# Changing a minibinder against a Barstar family protein

The target was a Barstar family protein from Gammaproteobacteria.

Target sequence: MNIKTTVELDFSTIKEVDELYQTLAEKFGFPTGYGKNVDAIIDCLFGLRYPEEGMTKLSIDTNEKIIIQTKNISGAQQNLRDTLIFIVEFVNYKCAFKETPASILLLLGR

Starting binder sequence: HELTRAERFFSFFEEEVDEVEEDKLDEAAENLEQKVRKVSGGDEKEVDSIFKKVKEVVEKRRSQ

Computed backbone of the complex, before any changes:
């Protein structure tokens, strides 16, 4: 298992769902004008393994994964935590449906 | 009206079911149903509604 990189989300500065979306867009490099809704975020992250689709600047191949590492997540609002978990779970579910390995690992940090 | 989390899982299954091999179709449907139960948080009406739709989608696929 090869970890391409670790993307950090600091929930001391991310307080609302729109801020979560923006931070993901910046760190993964979503295209200008991506939809600021959970479905669009999932589609962009699913595109990690499909760089030809231009959904992210960050890409991985089939034997790579990305770690999303959280900081301060225990203090975040429940909706914010649930949204991140749902995003990761759905992306990995789509990977499994396509018979590919999970692309994202969620690591709970401090 | 925004989709619930369970409805989003079902919508993806419905869009992709034609790509599922016949011998894996029951497994794919069962996996979806398990996910729906977990994300619906005990909403029996939502679970029942989606399970009915899953059955209909699988039956339609098998009649092709």

All structures and binding outcomes here were computed, not measured.

## Step 1: Position 19

The starting binder served as the first template, and the change was glutamate 19 to arginine. Glu19, in helix 1, formed a salt bridge with target Lys98. Predicted affinity held about level, and the template was kept. Arg19 put a positive charge beside Lys98, and binder Glu16 also lost its bridge to that lysine, so these pairings probably contributed little.

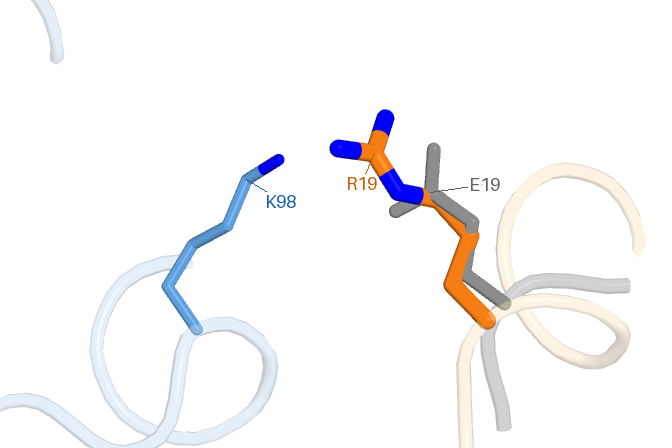
Glutamate 19 to arginine near target Lys98, with the old side chain gray, the new one orange and the target blue. These views use one predicted model apiece and draw its polar contacts as dashes; the description keeps to bonds found in a majority of the models.

## Step 2: Positions 8, 9 and 28

This step combined arginine 8 to lysine, phenylalanine 9 to leucine and alanine 28 to methionine. Arg8 bridged to target Asp39 and touched Phe86 and Phe90, Phe9 lay against target Phe86, Phe90 and Tyr93, and Ala28 had no lasting contact.

Predicted binding was much the same, so none was adopted. Lys8 and Leu9 kept those partners, Met28 reached target Ala96 and Phe97, and two salt bridges disappeared elsewhere. Gains and losses may have cancelled.

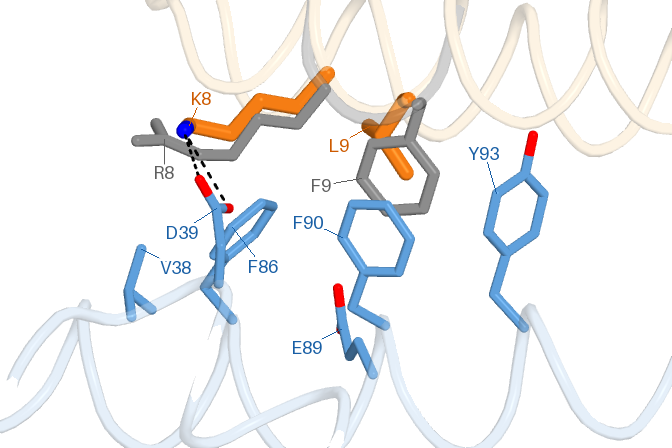
Arginine 8 to lysine and phenylalanine 9 to leucine, near target Asp39, Phe86, Phe90 and Tyr93.

## Step 3: Position 20

Valine 20 to phenylalanine altered a loop residue resting on target Phe97. The result was a poorer predicted binder and was set aside. It could not be placed reliably on the target, perhaps because the ring was too large for the site.

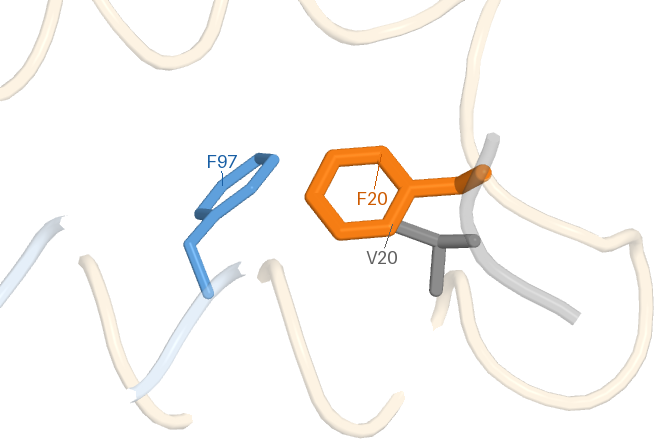
Valine 20 to phenylalanine beside target Phe97.

## Step 4: Position 9

Phenylalanine 9 to glutamine replaced the helix 1 ring that met target Phe86, Phe90 and Tyr93. Predicted affinity fell sharply, and the template stood. No dependable binding arrangement emerged; a polar amide probably suited this aromatic patch badly.

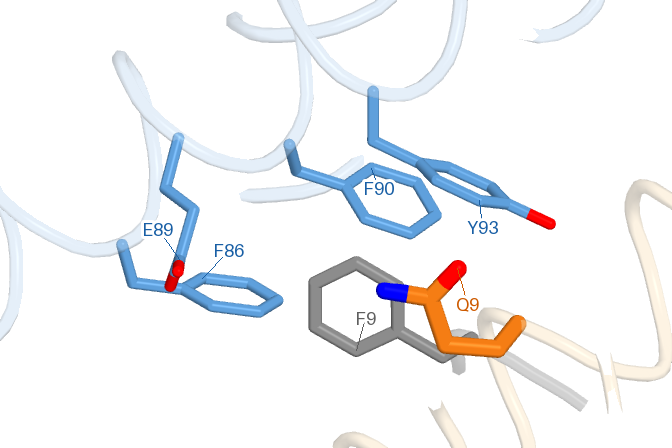
Phenylalanine 9 to glutamine among target Phe86, Glu89, Phe90 and Tyr93.

## Step 5: Positions 1 and 38

Histidine 1 to serine, at the chain's start, accompanied lysine 38 to arginine in helix 2. Neither old residue touched the target consistently. The pair made a better predicted binder, which became the template. Ser1 found no steady partner and Arg38 only grazed target Glu89, so the contacts did not explain the gain.

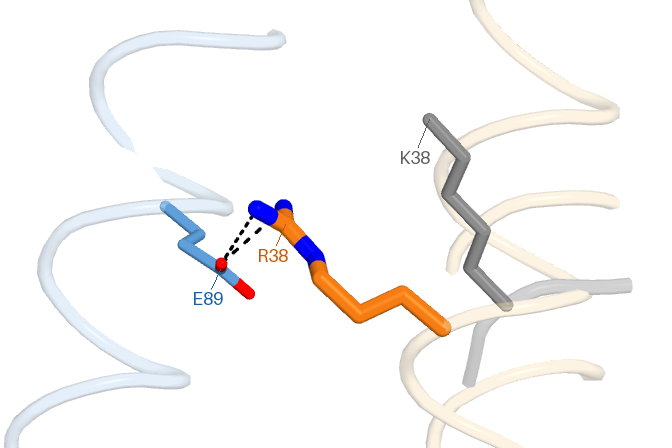
Lysine 38 to arginine near target Glu89.

## Step 6: Position 28

Alanine 28 to methionine, now alone, lengthened a helix 2 side chain that had no regular target partner. Predicted affinity rose greatly, and the change was carried forward. Met28 settled against target Ala96 and Phe97, while binder Phe9 gained a backbone hydrogen bond to target Tyr93. The flexible, nonpolar chain probably covered surface that alanine could not reach.

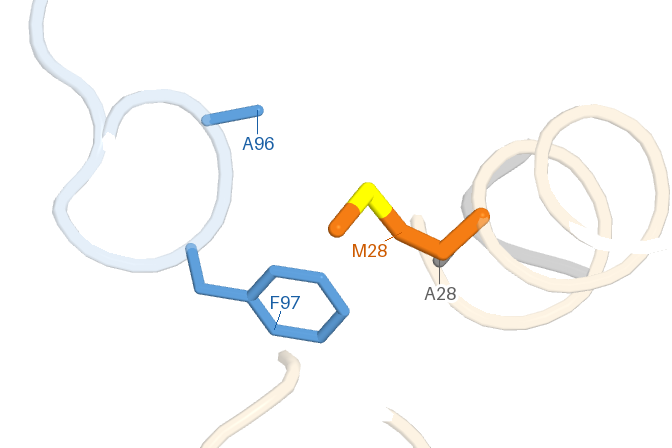
Alanine 28 to methionine beside target Ala96 and Phe97.

## Step 7: Positions 28, 38 and 53

The changes were methionine 28 to alanine, arginine 38 to lysine and, in helix 3, lysine 53 to arginine. Only Met28 had steady contacts, with target Ala96 and Phe97. The set was predicted to destabilize the complex strongly and was dropped. None of the new residues engaged the target. Given step 6, losing methionine was the likeliest cause.

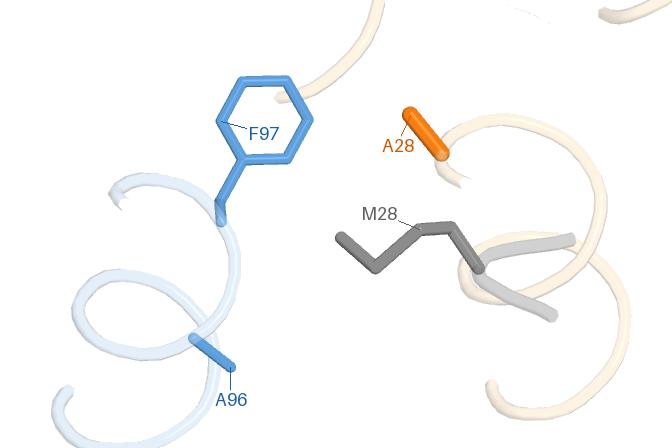
Methionine 28 to alanine beside target Ala96 and Phe97.

## Step 8: Positions 5, 9 and 35

Arginine 5 to histidine came with phenylalanine 9 to lysine and lysine 35 to glutamate. Arg5 touched target Asp82 and Phe86 and hydrogen-bonded to Thr83. Phe9 occupied the aromatic patch, and Lys35 bridged to target Glu89 while leaning on Tyr93.

Predicted affinity fell, leaving the template in place. His5 touched target Phe86 and Phe90 but lacked the hydrogen bond. Lys9 paired with target Glu89, whereas Glu35 brought a like charge close to it. Binder Phe12 also lost contact with target Phe90 and Tyr93, so reduced aromatic packing and repulsion may both have mattered.

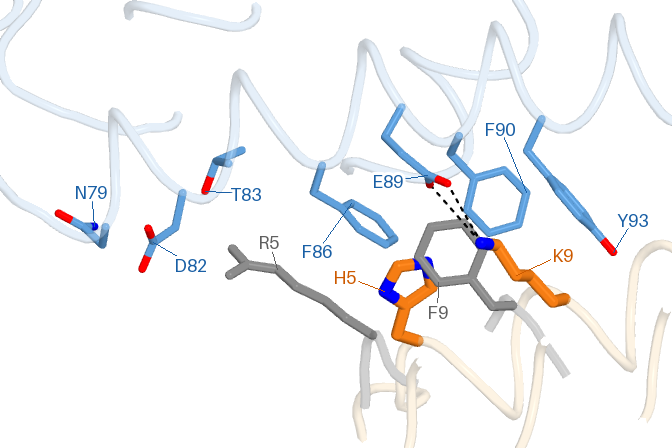
Phenylalanine 9 to lysine and arginine 5 to histidine, near target Thr83, Phe86, Glu89 and Phe90.

## Step 9: Position 24

Lysine 24 to asparagine altered a helix 2 residue with no persistent contact in this template. Predicted affinity barely moved, and lysine stayed. Asn24 merely brushed target Glu99, probably too lightly to matter.

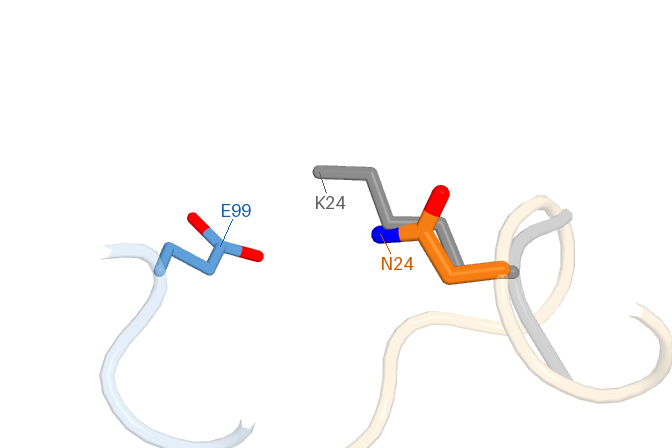
Lysine 24 to asparagine near target Glu99.

## Step 10: Position 12

Phenylalanine 12 to arginine replaced a helix 1 ring lying against target Phe90, Tyr93, Lys94 and Phe97. This was a far poorer predicted binder and was discarded. Arg12 kept those neighbours but set its positive charge near Lys94, and binder Arg8 no longer packed against target Asp39. The site apparently preferred an uncharged ring.

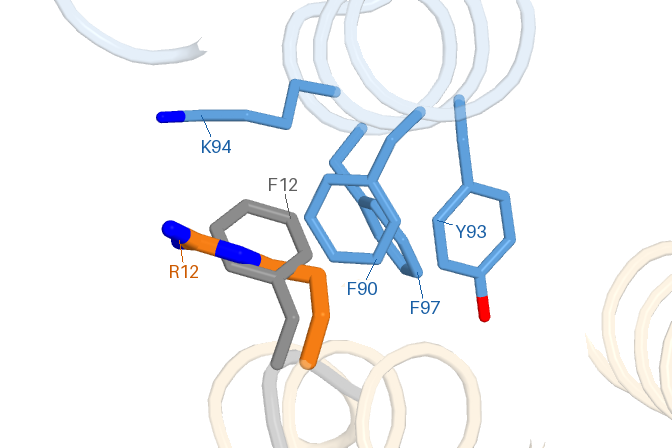
Phenylalanine 12 to arginine among target Phe90, Tyr93, Lys94 and Phe97.

## Step 11: Position 35

Next came lysine 35 to phenylalanine, in helix 2, where the lysine paired with target Glu89 and touched Tyr93. Predicted affinity fell steeply, and the template was retained. Phe35 touched both without the salt bridge, and binder Phe9 lost contact with target Glu89. A rigid ring may have fitted too awkwardly to repay the lost charge.

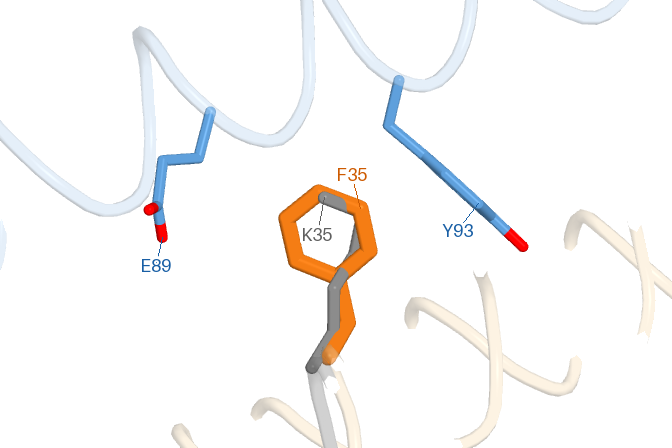
Lysine 35 to phenylalanine beside target Glu89 and Tyr93.

## Step 12: Positions 5 and 13

Arginine 5 to lysine was paired with phenylalanine 13 to methionine, both in helix 1. Arg5 engaged target Asp82, Thr83 and Phe86, and Phe13 met target Phe97. The pair was predicted to destabilize the complex markedly and was not kept. Lys5 held only Phe86, and Met13 had no steady partner. Either loss could have been responsible, and renewed salt bridges to target Lys98 did not compensate.

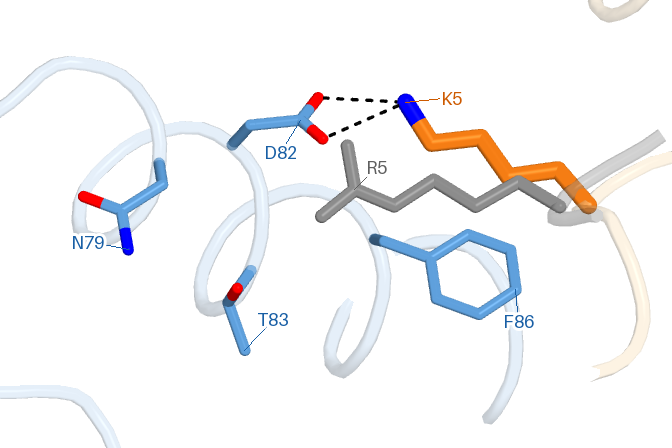
Arginine 5 to lysine near target Asn79, Asp82, Thr83 and Phe86.

## Step 13: Positions 5, 9 and 12

This step joined arginine 5 to leucine, phenylalanine 9 to methionine and phenylalanine 12 to glutamate. The old residues lined the target's helical surface from Asp82 to Phe97. The variant, a much poorer predicted binder, was rejected. Its placement was uncertain, plausibly because two rings and a hydrogen-bonding group vanished together.

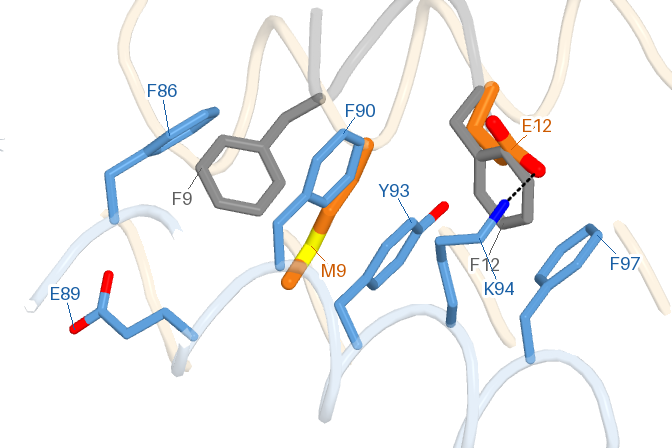
Phenylalanine 9 to methionine and phenylalanine 12 to glutamate, near target Phe86, Phe90, Tyr93 and Phe97.

## Step 14: Position 16

Glutamate 16 to leucine changed a helix 1 residue that rested against target Phe97. Predicted affinity fell a long way, so glutamate remained. Leu16 still touched Phe97, and the contacts left the loss unexplained.

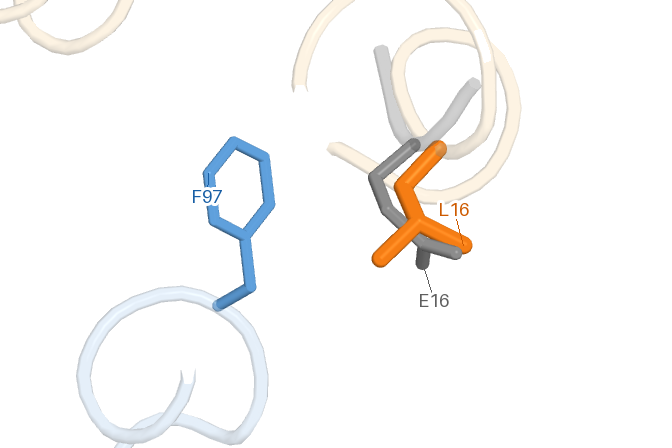
Glutamate 16 to leucine beside target Phe97.

## Step 15: Position 21

Glutamate 21 to lysine reversed the charge of a loop residue close to target Glu99. The change was predicted to stabilize the complex and entered the template. Lys21 lay against Glu99 and formed a salt bridge, probably turning repulsion into attraction.

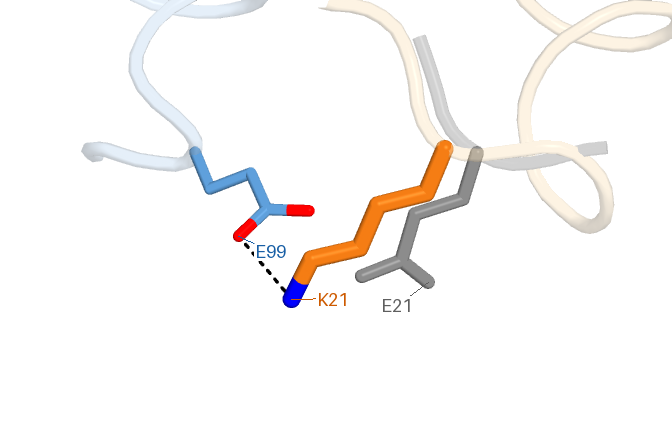
Glutamate 21 to lysine near target Glu99.

## Step 16: Positions 9 and 21

Phenylalanine 9 to glycine accompanied lysine 21 to serine. Phe9 sat on the aromatic patch, and Lys21 paired with target Glu99. Predicted affinity fell heavily, and neither change survived. No trustworthy complex was modelled. Both side-chain interactions were presumably lost, and glycine may also have loosened the helix.

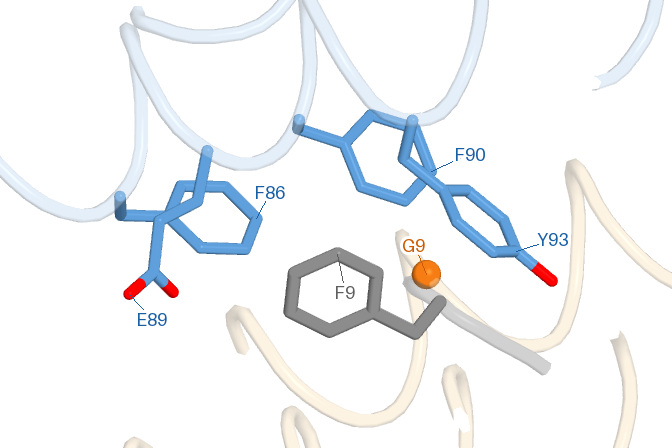
Phenylalanine 9 to glycine among target Phe86, Glu89, Phe90 and Tyr93.

## Step 17: Position 20

Valine 20 to leucine extended the loop side chain touching target Phe97. It gave a poorer predicted binder, and the template stood. Leu20 kept that contact, leaving no clear cause, though together with step 3 this suggested that extra bulk alone was unhelpful here.

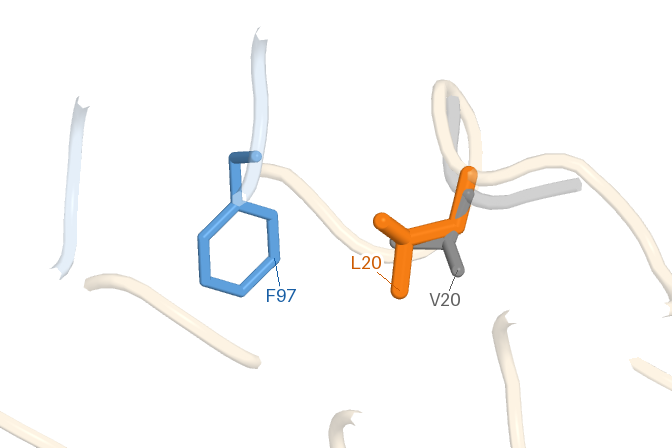
Valine 20 to leucine beside target Phe97.

## Step 18: Positions 9, 32 and 38

The changes were phenylalanine 9 to tryptophan, leucine 32 to alanine and arginine 38 to lysine. Phe9 covered the aromatic patch, Leu32 skimmed target Tyr93, and Arg38 by now bridged to target Glu89. The trio was predicted to destabilize the complex severely and was abandoned. The binding geometry was unresolved; tryptophan may have crowded the patch, but its effect was not isolated.

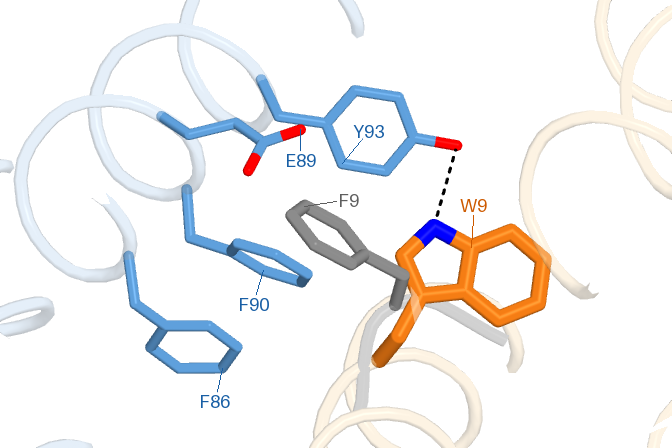
Phenylalanine 9 to tryptophan among target Phe86, Glu89, Phe90 and Tyr93.

## Step 19: Positions 20, 24 and 35

Valine 20 to leucine was combined with lysine 24 to arginine and lysine 35 to leucine. Val20 touched target Phe97, Lys24 had no steady partner, and Lys35 bridged to target Glu89 and met Tyr93.

Predicted affinity rose, and all three entered the template. Leu20 stayed on Phe97. Arg24 hydrogen-bonded to the backbone of target Ala96 and Phe97 and touched Glu99. Leu35 lay against target Glu89 and Tyr93, and binder Met28 also reached that tyrosine. Since Leu20 alone had been unfavorable, the gain probably came from the other changes or from the combination.

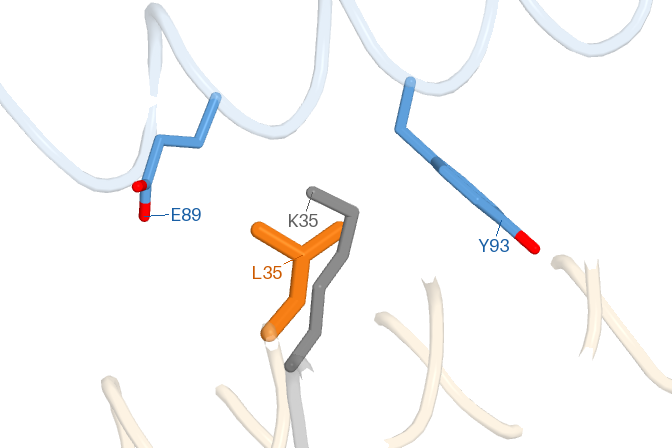
Lysine 35 to leucine beside target Glu89 and Tyr93.

## The final design

Step 19 gave the best design overall, a far better predicted binder than the start. It carried the new residues Ser1, Leu20, Lys21, Arg24, Met28, Leu35 and Arg38.

Final binder sequence: SELTRAERFFSFFEEEVDELKEDRLDEMAENLEQLVRRVSGGDEKEVDSIFKKVKEVVEKRRSQ

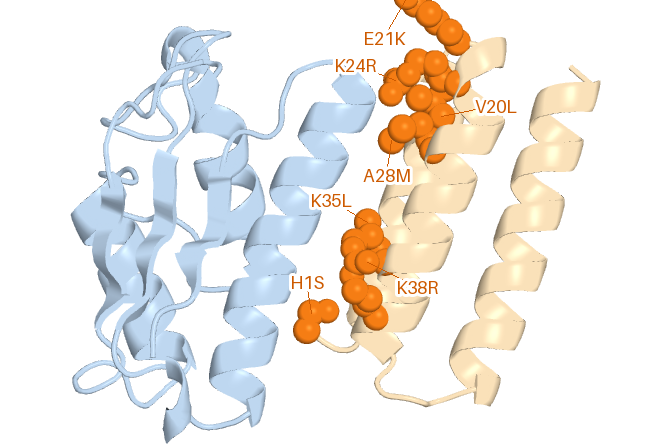
The final complex, with the target pale blue, the binder pale orange and the changed side chains as orange spheres.

## What this target wants from a binder

The predictions favored nonpolar cover for target Phe86, Phe90, Tyr93 and Phe97. Binder phenylalanines 9, 12 and 13 supplied much of it, and methionine 28 brought the largest gain from a single change. Leucines 20, 32 and 35 completed the packing, although those at 20 and 35 were favored only in combination with Arg24.

Around that core, the models favored positive binder side chains near target acids: Arg5 by Asp82, Arg8 at Asp39, Arg38 at Glu89, and Lys21 and Arg24 at Glu99. Salt bridges to target Lys98 appeared dispensable.

The predictions argued against polar or charged replacements at binder positions 9 and 12, a ring at 20 or 35, alanine at 28, an acid at 21, and leucine in place of Glu16.